Stepwise mutation of a nanobody against a UPF0102 protein

The starting design is a nanobody modelled against a helix and a strand of UPF0102 protein SAMN06297229_0450 from Idiomarinaceae, or possibly one domain of it. Every structure and every effect on binding described here comes from computation, not experiment.

Target: MSRHQAGTDAETQAIEYLQAQGLTFVQRNFQVGKKEIDVIMRAQERWVFVEVKYRRNESFARVLEQITPQQCQRIRTAARLFLLQQNITEHLTPMRFDVIAIVGEPASIQWLQDAF

Starting nanobody: QVQLVESGGGLVQAGGSLRLSCAASGFTVSDASSYWYRQAPGKEREWVAAIFRSGSRTRYADSVKGRFTISRDNAKNTVYLQMNSLKPEDTAVYYCNVLILLGPNQGVTYWGQGTQVTVSA

Folding the sequences together gives this model.
């Protein structure tokens, strides 16, 4: 029985980690067209949009190198669409874009707040 | 160094109860968040329940709310899952998982090896 389920396990671990840090879970796998947000959380009044990266045998530095400006732009766009669907006025709502990097076994977790 | 050993699984008829135990060593369970997950054959592993460091805060998957209770005995360094009103859909390998925070932006998780729960109709 594999304990290293694809990206779904990593997203669940990221959500549990962020909840342990005091954030509130909102939604996972939000998708509009080709735009996708892995995890959506709240930190008090702030919306936190989270990209989750998992690699079994890579360093954190190499995992973080895999976050491209193009991906960041797609995530920002998806976040704005998410807020619009919630009827939330974007300019009155604080938001942040974080990265959770998970490496190895046992899984080591790094949380990069406000990463892009 | 960190070890998690699940026990208490077995075969039970629908409507019955089981209590799973997760004995921890190498760390103090009251300093960690602890979780139960399960994996049925051919399905992805799913989260079932959480107990946070304070011990008073718990969360449950919708599919088990009202039937399962997670708890912790700090003196025995053990996490429990009381499973009542069991259904065939609860058949799975149940895994204990802990999250140990190493700092404001860092953590590590550990898994047990699992215990089989089989619920017959």

Numbering is sequential along each chain, not by an antibody scheme. On the target helix, binder Y37 rests on T12, R45 forms a salt bridge with D9, and Y35 and W47 meet E16. Binder F52 covers target Q19 and A20, while L99 and L101 lie against Y17. In CDR3, binder N105, G107 and T109 pair through their backbones with target strand residues W111, I109 and A107, respectively, and V108 and Y110 rest on target P106.

The first round examines S to G at position 56 with L to F at position 101. Predicted binding is greatly diminished. Binder S56 in CDR2 has no steady contact, whereas L101 lies on target Y17 and Q21. The variant finds no reliable pose, leaving the cause unclear.

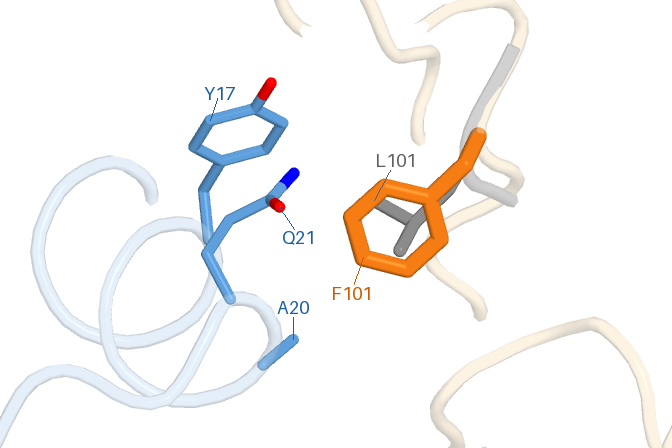
L to F at position 101 near target Y17, A20 and Q21, with the old side chain gray, the new orange and target residues blue. The close-ups each come from a single predicted structure, whose polar contacts are dashed; only those that persist from model to model count as bonds in the text.

For G to A at position 107, the predicted direction is downward. The pose shifts: the alanine only grazes target F60, L64, Q110 and L112, and backbone bonds to target I109 and, from binder Q106, to Y17 are lost. The added methyl seems poorly accommodated in this loop sequence.

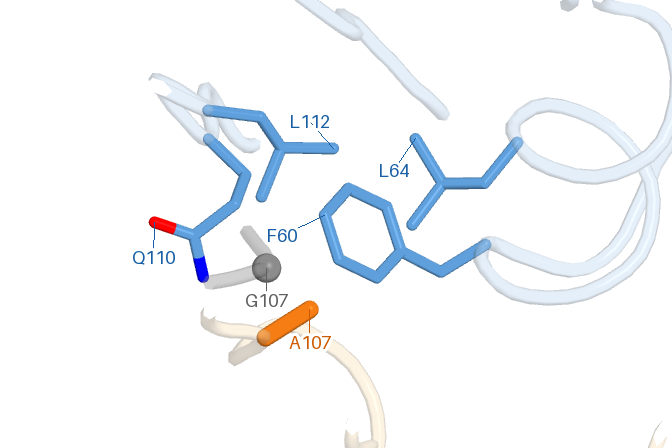
G to A at position 107 near target F60, L64, Q110 and L112, with the old binder laid onto the new pose.

Under S to A at position 33 and Y to L at position 110, predicted affinity falls sharply. No dependable pose remains. Binder S33 in CDR1 only brushes target A20, so losing the Y110 ring against target P106 is the likelier, though unisolated, cause.

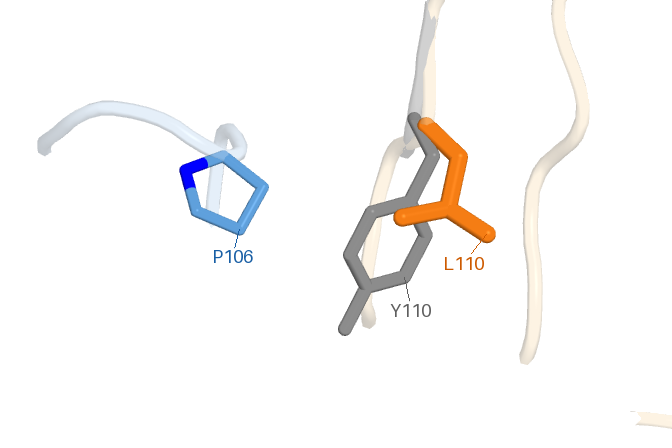
Y to L at position 110 near target P106, overlaid on the earlier pose.

Y to H at position 35 with A to R at position 50 is computed to bind about as well as the running best. The histidine keeps the packing on target E16 and adds a hydrogen bond. The arginine reaches target Q19 and the E16 backbone, but binder F52 loses Q19, perhaps offsetting the gains. Neither mutation is kept.

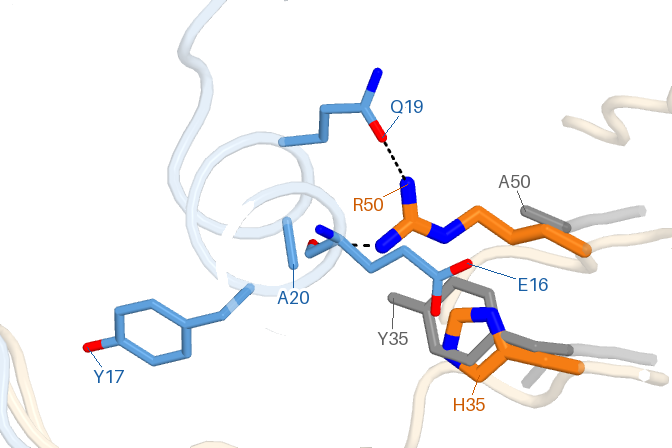
Y to H at position 35 and A to R at position 50 near target E16, Y17, Q19 and A20.

If L to F at position 101 is introduced alone, the prediction is impairment. The ring keeps target Y17 and trades Q21 for A20, which does not obviously explain the decline. The steeper fall in the first round suggests that glycine at 56 adds harm of its own.

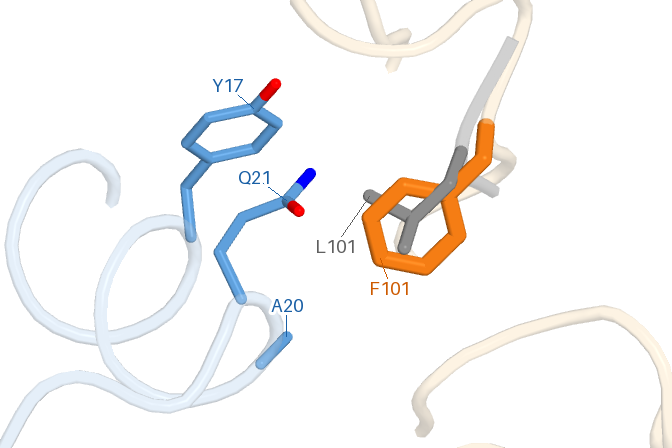
L to F at position 101 near target Y17, A20 and Q21.

Next comes G to L at position 107, which greatly diminishes predicted binding. No credible pose survives. Where glycine pairs with target I109, a bulky side chain probably crowds the space between strand and helix.

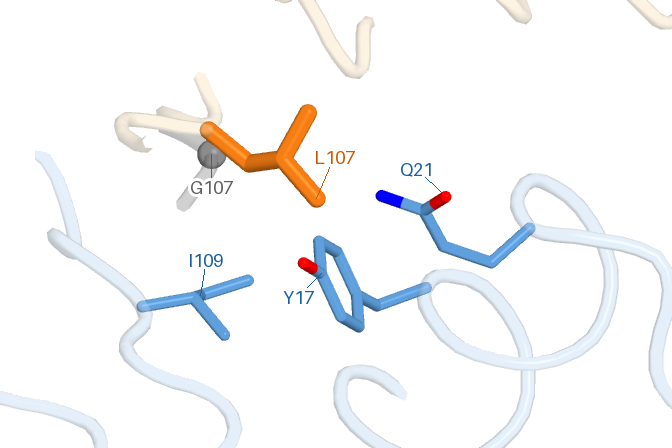
G to L at position 107 near target Y17, Q21 and I109, overlaid on the earlier pose.

For L to Y at position 99 with V to I at position 108, the computed direction is steeply downward. The original residues rest on target Y17 and P106, respectively, and the variant cannot be placed reliably. Either enlargement could disturb the fit.

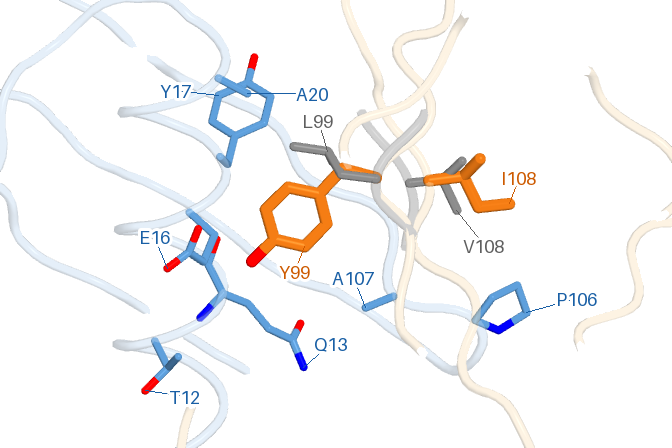
L to Y at position 99 and V to I at position 108 near target T12, Q13, E16, Y17, A20, P106 and A107, overlaid on the earlier pose.

Under G to A at position 107 and T to S at position 109, predicted affinity goes up. Both residues keep their strand pairing, and the alanine now packs on target Y17, although binder R45 loses its salt bridge and Q106 its bond to Y17. Since alanine alone is unfavorable, the unbranched serine may let the loop accommodate it. This becomes the running best.

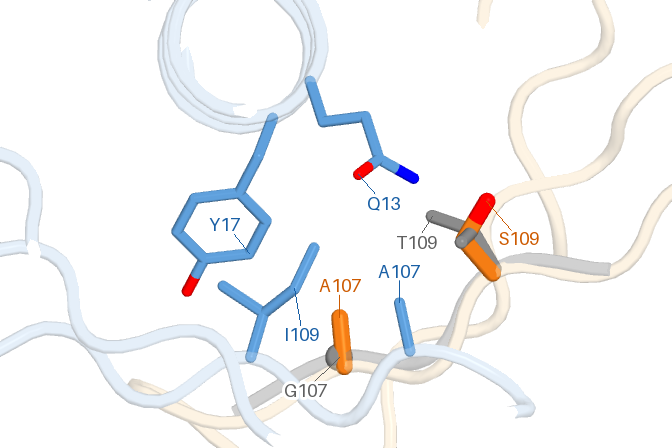
G to A at position 107 and T to S at position 109 near target Q13, Y17, A107 and I109.

L to S at position 99 with N to W at position 105 is predicted to bind far more weakly than the running best. No trustworthy pose emerges. Serine offers target Y17 little nonpolar surface, and tryptophan replaces a small amide that fits against target W111 and Q113; either may matter.

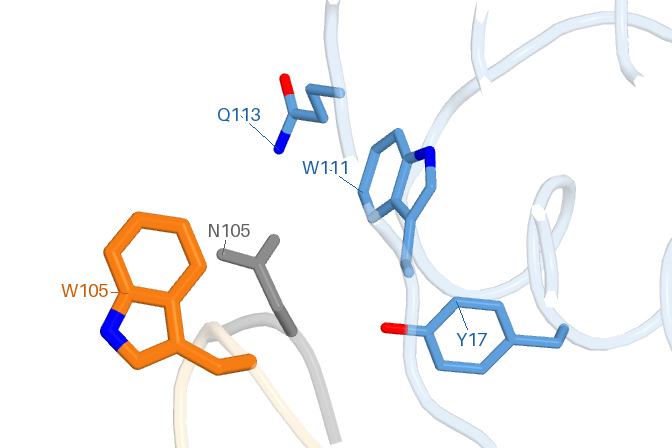
N to W at position 105 near target Y17, W111 and Q113, overlaid on the earlier pose.

If L to I at position 101 is introduced, the forecast is severe impairment. Leucine packs on target Y17, but its isomer yields no settled pose. Branching next to the backbone may not suit this loop position.

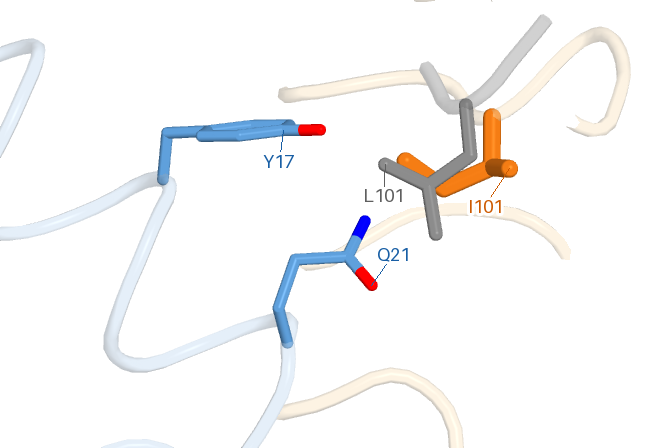
L to I at position 101 near target Y17 and Q21, overlaid on the earlier pose.

The following round tests N to P at position 105 with Y to I at position 110. Predicted binding is much reduced, with no convincing pose. Proline lacks a backbone NH for strand pairing near target W111, and isoleucine removes the ring from target P106. Their effects are not separated.

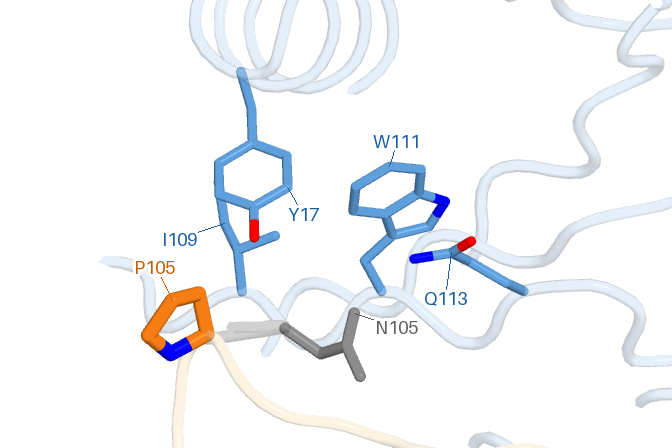
N to P at position 105 near target Y17, I109, W111 and Q113.

For L to F at position 101, now alongside binder A107 and S109, the predicted direction is upward. Both side chains pack on target Y17, so the contacts do not explain the reversal. The altered loop may seat the ring better. The mutation is carried forward.

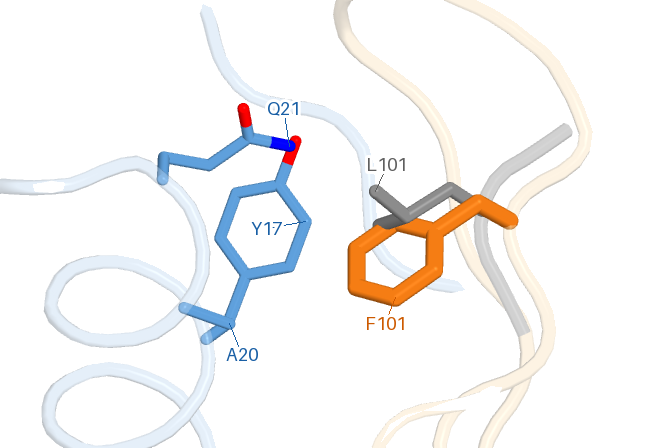
L to F at position 101 near target Y17, A20 and Q21.

Under R to K at position 59 and F to N at position 101, expected affinity drops steeply. In the running best, binder R59 forms a salt bridge with target E16 and a hydrogen bond with Q19; lysine holds neither. Asparagine leaves target Y17 and merely skims Q21. Both losses plausibly contribute.

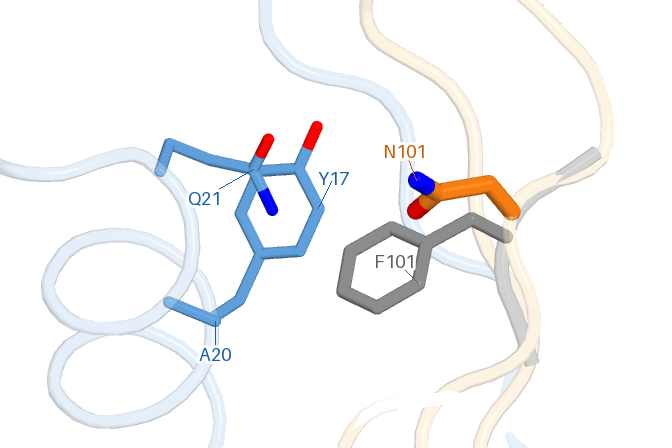
F to N at position 101 near target Y17, A20 and Q21.

V to L at position 108 is computed to bind more strongly than the running best. Its packing moves from target P106 to target S108, and the binder's own W111 gains contact with target Q13. The longer side chain may lie better along the strand, and it is kept.

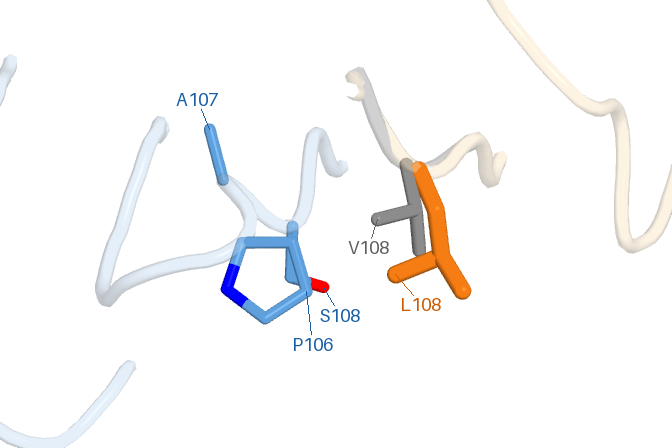
V to L at position 108 near target P106, A107 and S108.

If F to W at position 101 is introduced, the prediction is a large impairment. Tryptophan retains target Y17 and A20 and adds Q21, while binder residues 104 to 106 gain backbone hydrogen bonds to the helix. These added contacts do not explain the result, though the larger ring may strain the loop.

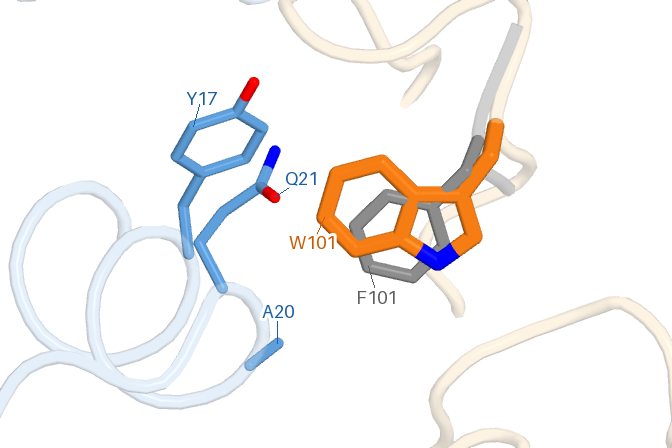
F to W at position 101 near target Y17, A20 and Q21.

Another round examines F to Y at position 52 with G to D at position 103. Predicted binding is enhanced. Tyrosine still covers target Q19 and A20 and adds a hydrogen bond to E16. Position 103 has no steady contact before or after, but nearby binder P104 gains backbone bonds to target Y17 and Q21, and Q106 bonds to target S108. Either mutation may be responsible, and both are retained.

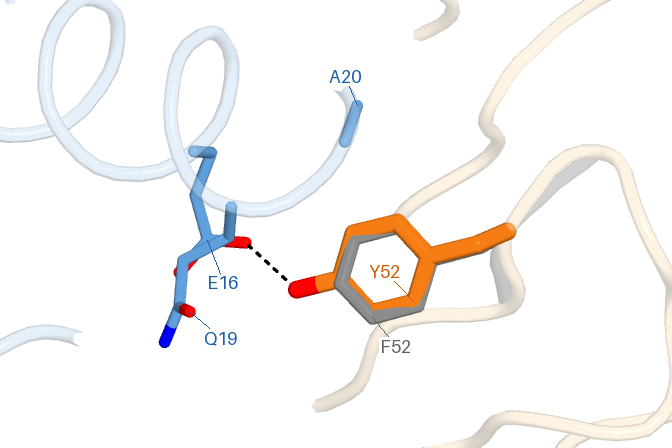
F to Y at position 52 near target E16, Q19 and A20.

For Y to I at position 52 with S to F at position 109, the computed direction is sharply downward. The variant has no reliable pose. Neither replacement can supply its predecessor's side-chain hydrogen bond, to target E16 and Q13 respectively, and phenylalanine may also crowd the strand pairing.

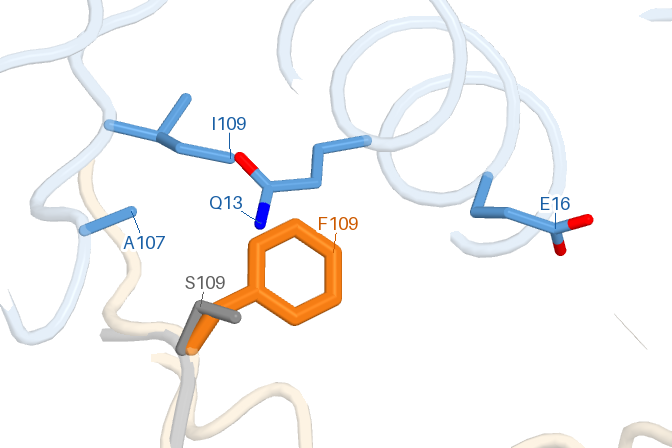
S to F at position 109 near target Q13, E16, A107 and I109.

Under S to I at position 33 and R to L at position 53, predicted affinity falls greatly. The original residues lightly touch the helix around target A20. The variant sits differently, with isoleucine on target E65 and leucine grazing A61 and E65, so the added nonpolar surface may favor a poorer site.

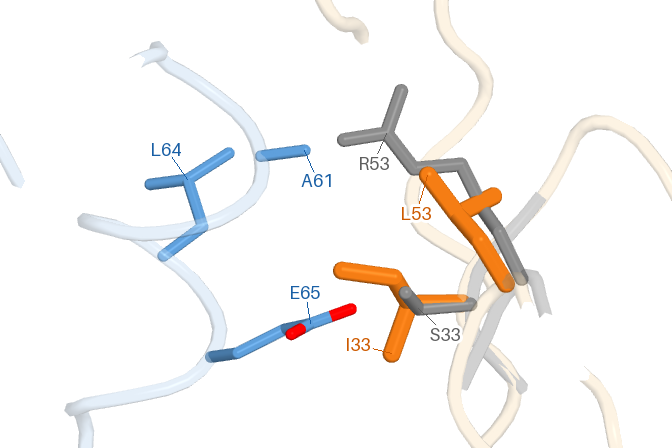
S to I at position 33 and R to L at position 53 near target A61, L64 and E65, with the old binder laid onto the new pose.

The best design overall carries Y52, F101, D103, A107, L108 and S109. It is predicted to bind far better than the start, through a confidently modelled interface in which the R45 salt bridge is present again.

Final nanobody: QVQLVESGGGLVQAGGSLRLSCAASGFTVSDASSYWYRQAPGKEREWVAAIYRSGSRTRYADSVKGRFTISRDNAKNTVYLQMNSLKPEDTAVYYCNVLIFLDPNQALSYWGQGTQVTVSA

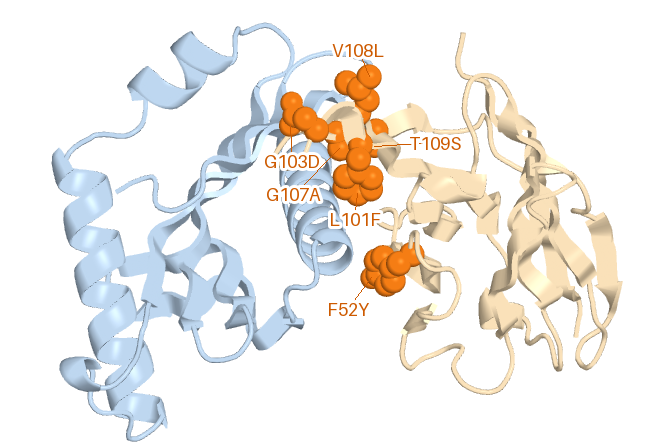
The whole final complex, with the target pale blue, the binder pale orange and side chains that differ from the start as orange spheres.

The predictions favor a binder that covers the target helix while pairing with the strand. Target E16 and Q19 suit polar and charged partners, here binder Y35, Y52 and R59, with R45 meeting target D9. Target Y17 suits nonpolar packing from binder L99, F101 and A107, although the last two are favored only in a loop that also has S109. Along the strand, the predictions favor small residues at binder 105, 107 and 109 with intact backbone pairing, leucine at 108, and the Y110 ring on target P106. They argue against leucine at 107 and isoleucine or tryptophan at 101. Less certainly, since these mutations come in pairs, they disfavor replacing L99, N105 or Y110, bulk at 109, glycine at 56, and nonpolar residues at 33 and 53.